# Fitting a minibinder to a Thermoprotei protein

A phenylalanine on a strand, with tyrosines and arginines nearby, marks the site explored here on the Metanogen output domain-containing protein from Thermoprotei. All structures and binding effects described below come from computation, and none has been measured.

The target sequence, which may be one domain of the protein: MDNCELRLNFLRAVYSEICGIGVLTEGVVYQASQAVGRIFAENIGQTPALEAIKTALKKIGLEDFNVQRGEHEDFIVEIGASQCLICSFKEKPLPDFCPIPGFLCSILEKATGKIVFPLRWENRRFVVHENAKCRIKIRVYQSRSKG

The starting minibinder, 94 residues long: NEKQKKINKYAIDKLKEITKKLNIKLKSDSTAEETAALKGAAELVAESLGALGLPYSELQLLLIDIEQYAYEEGDDDAVSIMVDVARIVKEKNQ

Predicted starting complex, target first:
């Protein structure tokens, strides 16, 4: 096991224990993830929304993903659960709140200049797991022409 | 989570009350006066939500839930107002 993997496993374990203490709420995770996403969006620069999401996912080390347009101005993001650093952590149960939705919303907000929010699934979470994948739906809300 | 459901319902009911009182309608041919009225409604809604005393992290979840609810109900006026509300709240928390 190389030093990079050891450090990553340590950070995952710390994050999992923090989640278990109960000091992290869905809103706090979302807001923190937005902040990280804004940093990545600045580094990516001006790119079309679909390409911006794909680039951002690659930059956080994900290779098994699919991004497509849905109905109602939605973006649908699927990520292979076995590659996700959050879902693939073996030492502790998965945290209740995923940081990916807030991260991606900031990427899309930069790319579109619009209000961008994740959608809740029937499980009332921003992420659903199905067929060894996690799925996230994000909506870009149109603004009036005068803003 | 019962507290969050009550807050969400309060916010939705308040949005509907303000929209109805102002008789605001979303139209592709909106006049300058109608556009100004929508902006005023958004400011009133943002002020009402701010009075809840929620931290920004929780206020964002409320906005997310209201936008999704309004969109799924087909309430185009509510969706349009809440886009402006989200912008106002975001600007105040920069």
């Amino acid at each position: 096991m190389d030093n990079c993997e050891l450090r990553l496993n340590f950070l995952r374990a710390v994050y999992s224990e923090i989640c278990g203490i109960g000091v992290l709420t869905e809103g706090v995770v979302y807001q923190a993830s937005q902040a990280v996403g804004r940093i990545f969006a600045e580094n990516i620069g001006q790119t079309p929304a679909l390409e911006a999401i794909k680039t951002a996912l690659k930059k956080i080390g994900l290779e098994d993903f699919n991004v497509q347009r849905g109905e109602h101005e939605d973006f649908i993001v699927e990520i292979g659960a076995s590659q996700c650093l959050i879902c693939s952590f073996k030492e502790k149960p998965l945290p209740d709140f995923c940081p990916i939705p807030g991260f991606l919303c900031s990427i899309l907000e930069k790319a579109t200049g619009k209000i961008v929010f994740p959608l809740r699934w029937e499980n009332r979470r921003f992420v659903v797991h199905e067929n060894a994948k996690c799925r996230i739906k994000i909506r870009v809300y149109q603004s009036r022409s005068k803003g | 989570n019962e507290k969050q459901k009550k807050i969400n319902k309060y916010a939705i009911d308040k949005l509907k009350e303000i929209t109805k009182k102002l008789n605001i309608k979303l139209k592709s041919d909106s006049t300058a006066e109608e556009t100004a009225a929508l902006k005023g409604a958004a400011e009133l809604v943002a002020e009402s939500l701010g009075a809840l005393g929620l931290p920004y992290s929780e206020l964002q979840l409320l906005l997310i839930d209201i936008e999704q609810y309004a969109y799924e109900e087909g309430d185009d006026d509510a969706v349009s107002i809440m886009v402006d509300v989200a912008r106002i709240v975001k600007e105040k928390n920069q």

The binder meets this phenylalanine, Phe117, and its surroundings mainly through helices 4 and 5. Each variant makes one change to the template, meaning the best design so far.

## 1. Ser80 to Gly

Q: Ser80, on binder helix 5, only grazes target Arg144. What happens when Gly replaces it?

A: The change is predicted to be tolerated, and the template stays. Gly80 grazes the same arginine, so the serine side chain probably contributes little.

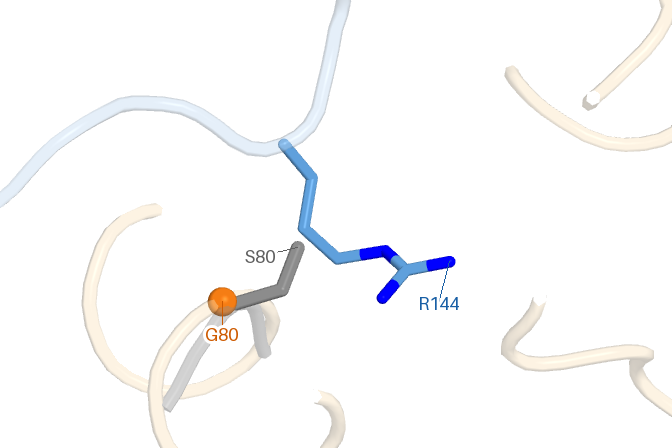
Ser80 to Gly beside target Arg144, with the old side chain gray, the new residue orange and the target blue. In every panel, a dashed line is a polar contact in that particular model; only those that persist from model to model count as bonds in the text.

## 2. Leu61 to Met

Q: Leu61, on helix 4, rests against target Glu26, Gly27 and Phe126. How does Met compare?

A: It scores level with the template, which keeps Leu. Met61 holds those contacts and adds target Tyr30, while binder Asp65 stops packing against target Arg120. A flexible hydrophobic chain of similar size seems a fair substitute.

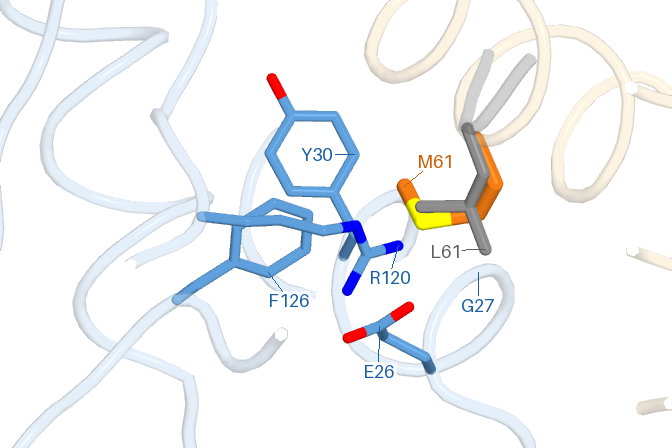
Leu61 to Met, with target Glu26, Gly27, Tyr30, Arg120 and Phe126.

## 3. Ser57 to Leu

Q: Ser57, on helix 4, lies against target Gly27, Val28 and Gln31, with a backbone hydrogen bond to the last. What does Leu do here?

A: Predicted affinity is far lower, and the binder cannot be placed reliably. This close approach to a target helix probably leaves too little room for leucine.

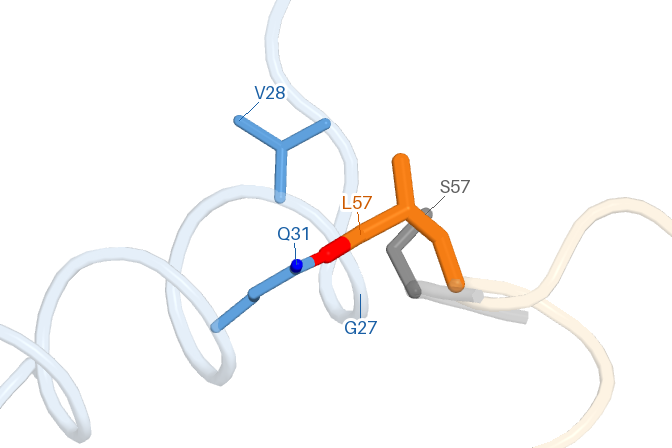
Ser57 to Leu, with target Gly27, Val28 and Gln31.

## 4. Ala86 to Phe

Q: Ala86, on helix 5, touches target Ile115 and Phe117. What if it becomes Phe?

A: The prediction is about even, so Ala stays. The ring meets the same partners, but binder Leu63 and Ile64 lose contact with target Phe117, perhaps cancelling any gain.

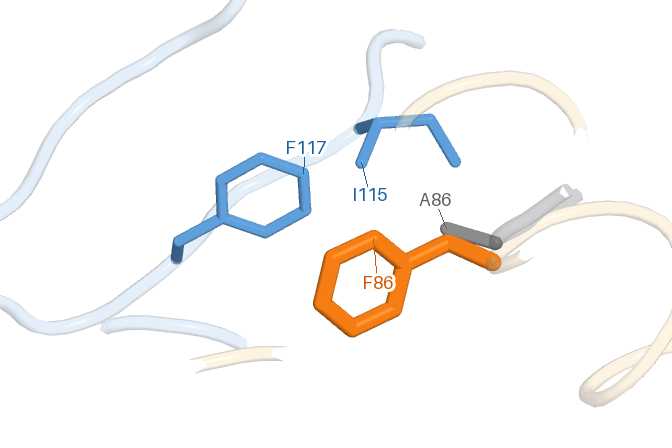
Ala86 to Phe, with target Ile115 and Phe117.

## 5. Leu61 to Phe

Q: How does Phe fare in place of Leu61, against target Glu26, Gly27 and Phe126?

A: It scores far below the template. Like Met, it adds target Tyr30 and costs binder Asp65 its packing against target Arg120, but binder Leu63 also loses target Phe117. The rigid ring may displace the helix where methionine can bend.

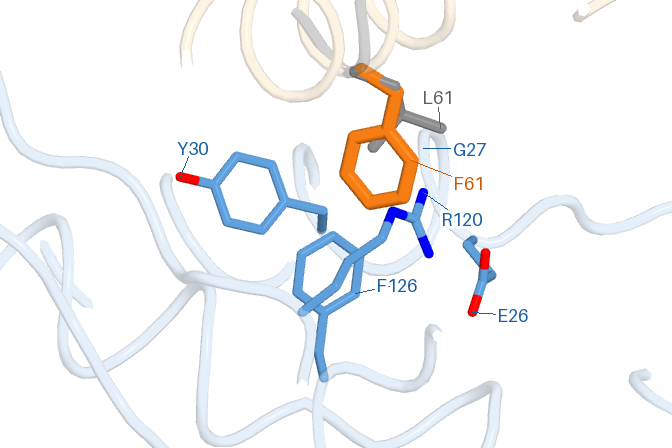
Leu61 to Phe, with target Glu26, Gly27, Tyr30, Arg120 and Phe126.

## 6. Ile64 to Trp

Q: Ile64, on helix 4, sits among target Tyr30, Phe117, Pro118 and Phe126. What follows from changing it to Trp?

A: The change is predicted to be severely damaging. No dependable binding arrangement emerges, plausibly because the double ring is too large for this hydrophobic cluster.

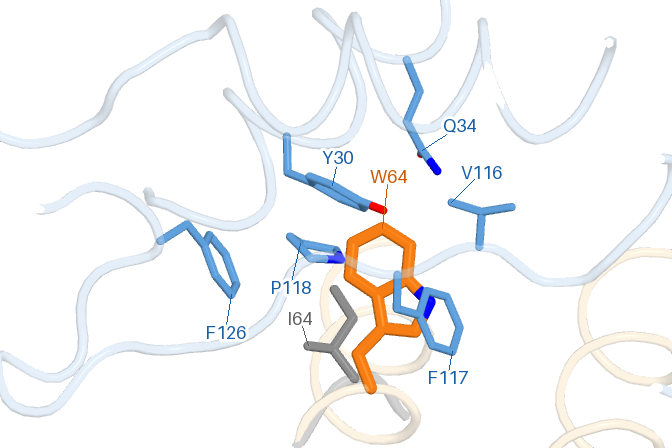
Ile64 to Trp, laid onto the template's pose, with target Tyr30, Phe117, Pro118 and Phe126.

## 7. Leu61 to Ala

Q: What if Leu61 becomes Ala, offering a methyl group to target Glu26, Gly27 and Phe126?

A: This variant comes out far behind in the prediction, and its placement is uncertain. Taken with Met and Phe, it suggests a space that needs filling without crowding.

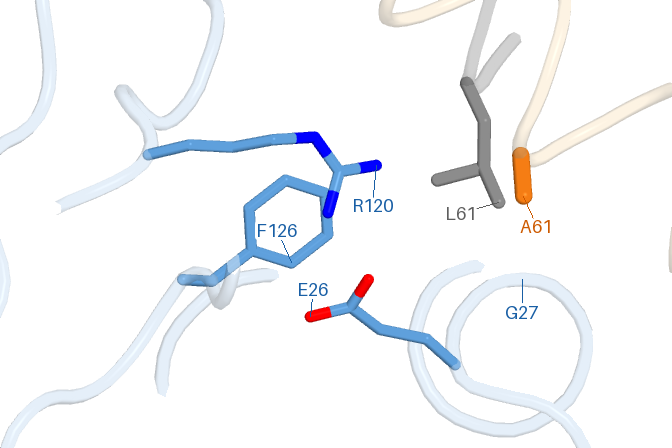
Leu61 to Ala, with target Glu26, Gly27, Arg120 and Phe126.

## 8. Val83 to Asn

Q: Val83, on helix 5, contacts target Ile115, Tyr141 and Ser143. How does Asn perform there?

A: It is predicted to impair binding greatly. Of those partners, Asn83 keeps only Tyr141. Its polar amide is probably a poor match for a largely nonpolar patch.

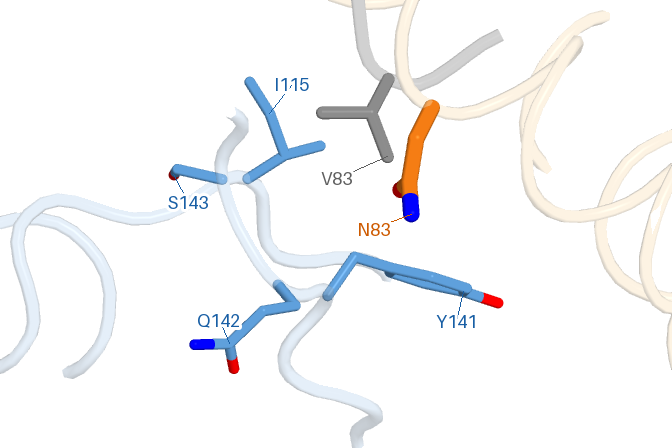
Val83 to Asn, with target Ile115, Tyr141, Gln142 and Ser143.

## 9. Gln60 to Arg

Q: Gln60, on helix 4, leans on target Tyr30 and hydrogen-bonds to target Gln34. What is the effect of Arg?

A: Predicted affinity is much lower, with no trustworthy model of the complex. The longer, charged side chain may be unable to reproduce glutamine's hydrogen-bond geometry.

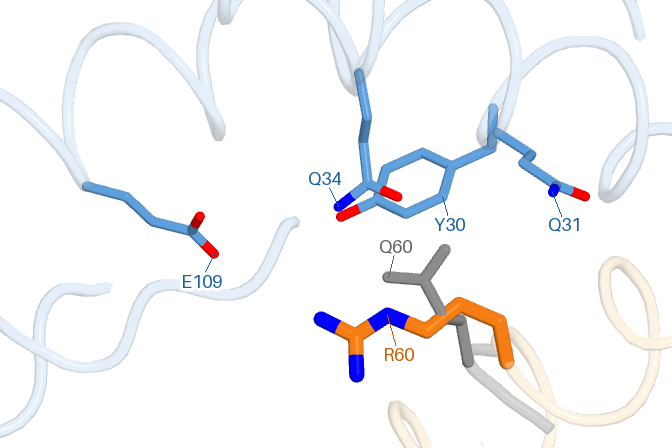
Gln60 to Arg, with target Tyr30, Gln31, Gln34 and Glu109.

## 10. Ile64 to Arg

Q: What happens when Arg replaces Ile64 amid target Tyr30, Phe117, Pro118 and Phe126?

A: The variant scores far below the template and finds no convincing position. As with Trp, size may be the problem, here compounded by the cost of burying a charge.

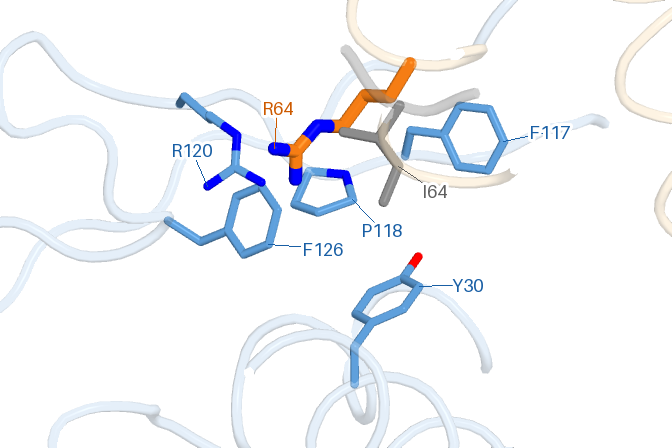
Ile64 to Arg, laid onto the template's pose, with target Tyr30, Phe117, Pro118, Arg120 and Phe126.

## 11. Leu38 to Lys

Q: Leu38, on helix 2, touches target Arg144. How does Lys compare?

A: Predicted affinity is higher, and this variant becomes the template. Lys38 makes no lasting contact with the target, so its contacts do not explain the gain. An exposed position may simply suit a charged residue.

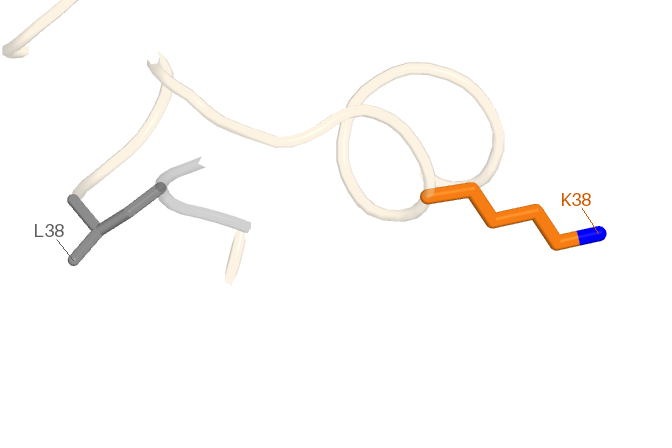
Leu38 to Lys, with the old binder laid onto the new pose and no target residue near enough to draw.

## 12. Glu67 to Trp

Q: Glu67, on helix 4, lies against target Phe117 and Tyr141. What does Trp do beside these rings?

A: It is predicted to be highly damaging. Trp67 adds target Ile115, but binder Ser57 loses its hydrogen bond to target Gln31, and binder Leu63 and Gln68 lose packing against target Phe117 and Arg120, respectively. Its bulk probably shifts the whole helix.

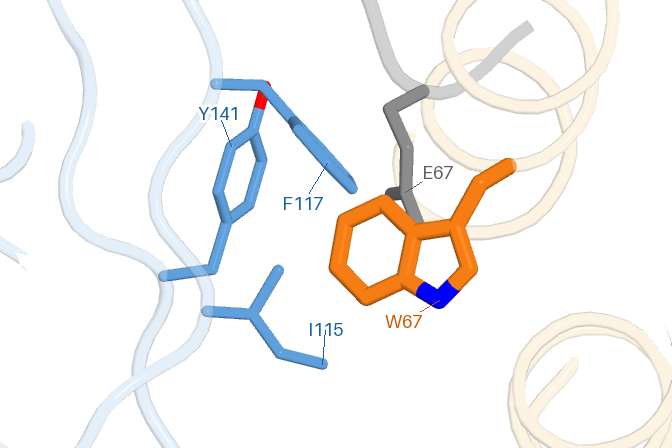
Glu67 to Trp, with target Ile115, Phe117 and Tyr141.

## 13. Glu67 to Ser

Q: What does Ser do in place of Glu67, next to target Phe117 and Tyr141?

A: The change is predicted to improve binding, and Ser67 joins Lys38 in the template. It touches both rings still. A small, neutral residue may fit here without crowding them or holding a charge away from water.

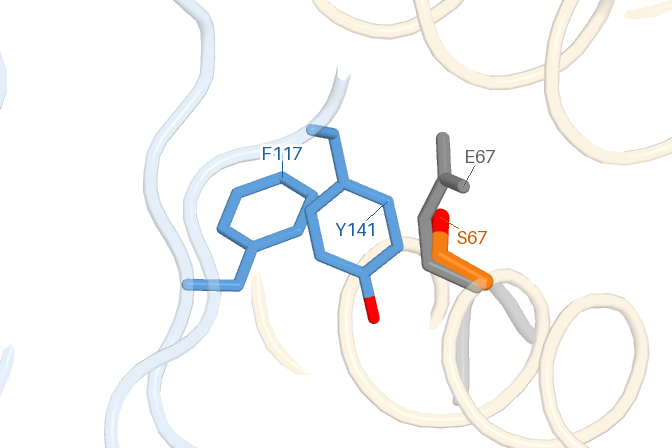
Glu67 to Ser, with target Phe117 and Tyr141.

## 14. Ser80 to Asp

Q: Ser80 still just brushes target Arg144. What if it becomes Asp?

A: Predicted affinity is essentially unchanged, so Ser stays. Asp80 hydrogen-bonds to target Ser143, Ser145 and the Arg144 backbone. Binder Val79 trades target Tyr141 for Arg144, and binder Glu58 loses its hydrogen bond to target Thr25. The new bonds may merely repay these losses and the cost of shedding water.

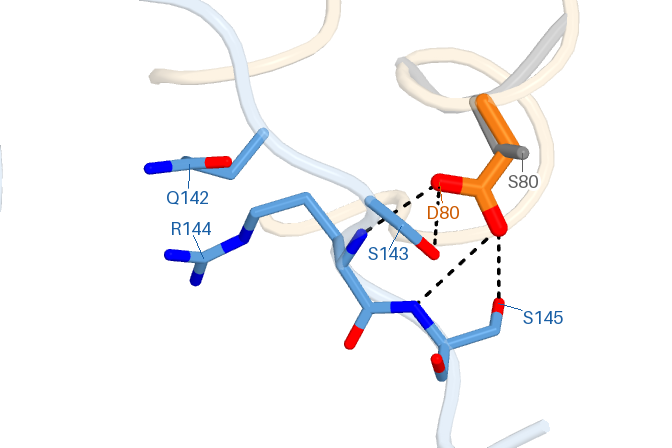
Ser80 to Asp, with target Gln142, Ser143, Arg144 and Ser145.

## 15. Leu61 to Glu

Q: How does Glu fare where Leu61 meets target Glu26, Gly27 and Phe126?

A: It comes out behind in the prediction. On the target, Glu61 gains a salt bridge to Arg120 and a hydrogen bond to the Gly27 backbone, but leaves Phe126 and sits near the negative Glu26. Binder Ser57, Glu58 and Tyr71 also lose contacts. Repulsion and lost packing likely outweigh the new bonds.

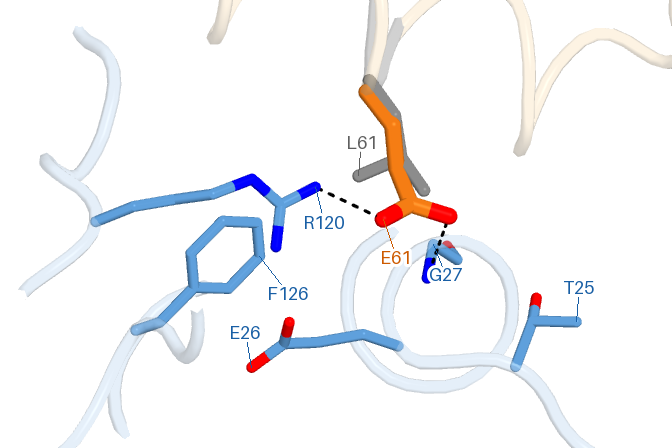
Leu61 to Glu, with target Thr25, Glu26, Gly27, Arg120 and Phe126.

## 16. Ala86 to Leu

Q: What happens when Leu replaces Ala86 against target Ile115 and Phe117?

A: The variant scores far below the template. Leu86 only skims Ile115, binder Leu63 and Ser67 lose target Phe117, and binder Ser57 loses its hydrogen bond, although binder Leu61 and Val83 gain contacts. Since Phe is tolerated here, leucine's branched shape is a likelier cause than size alone.

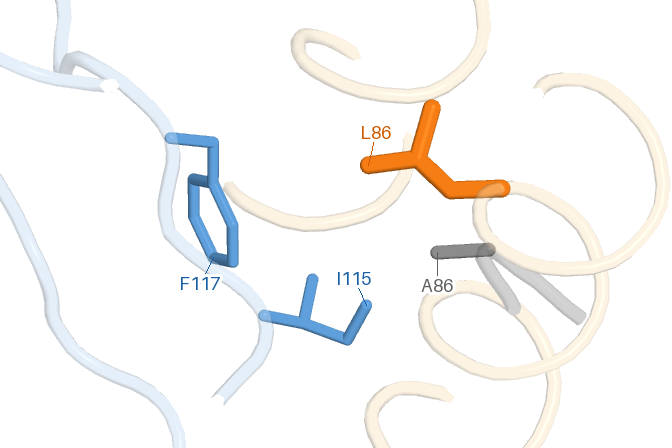
Ala86 to Leu, with target Ile115 and Phe117.

## 17. Gln68 to Val

Q: Gln68, on helix 4, contacts target Leu119 and hydrogen-bonds to the backbone of target Arg120. How does Val compare?

A: Predicted affinity is far lower. Val68 scarcely reaches target Leu119 and Tyr141, and binder Asp65 loses packing against target Arg120. Valine lacks glutamine's reach and hydrogen-bonding amide, which probably explains the drop.

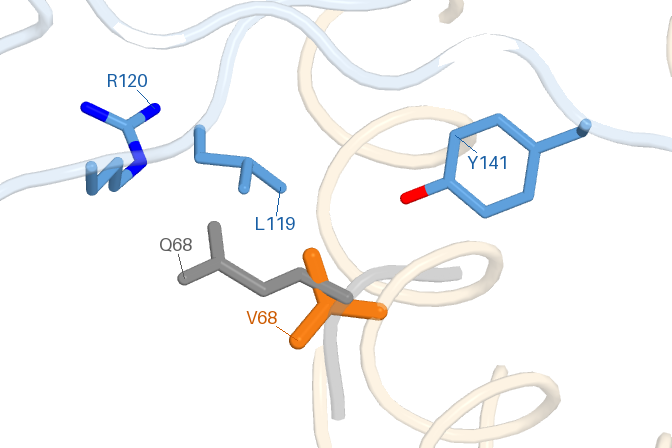
Gln68 to Val, with target Leu119, Arg120 and Tyr141.

## What this target wants

The best design carries Leu38 to Lys and Glu67 to Ser. It scores above the start, and its interface is predicted with confidence.

Its sequence: NEKQKKINKYAIDKLKEITKKLNIKLKSDSTAEETAAKKGAAELVAESLGALGLPYSELQLLLIDISQYAYEEGDDDAVSIMVDVARIVKEKNQ

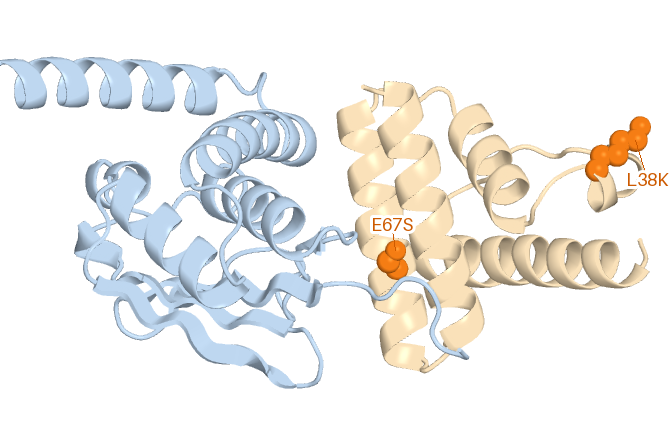
The final complex, with the target pale blue, the binder pale orange and the changed side chains as orange spheres.

The predictions favor a binder whose helix 4 lies close against the target. Its hydrophobic center calls for medium-sized side chains: Ile at 64, among the target's rings, and Leu or Met at 61. Small serines are favored at 57 and 67, and glutamines at 60 and 68 supply hydrogen bonds to target Gln34 and the Arg120 backbone.

On helix 5, the predictions prefer nonpolar Val to Asn at 83, and Ala or Phe to Leu at 86. Position 80 accepts Gly, Ser or Asp, and position 38 on helix 2 does better with Lys than Leu.

The changes to avoid, as modelled, are added bulk along the binding face of helix 4, charge at 60, 61 or 64, and shortening at 61 or 68. A new contact seems to help little when it costs others along the helix.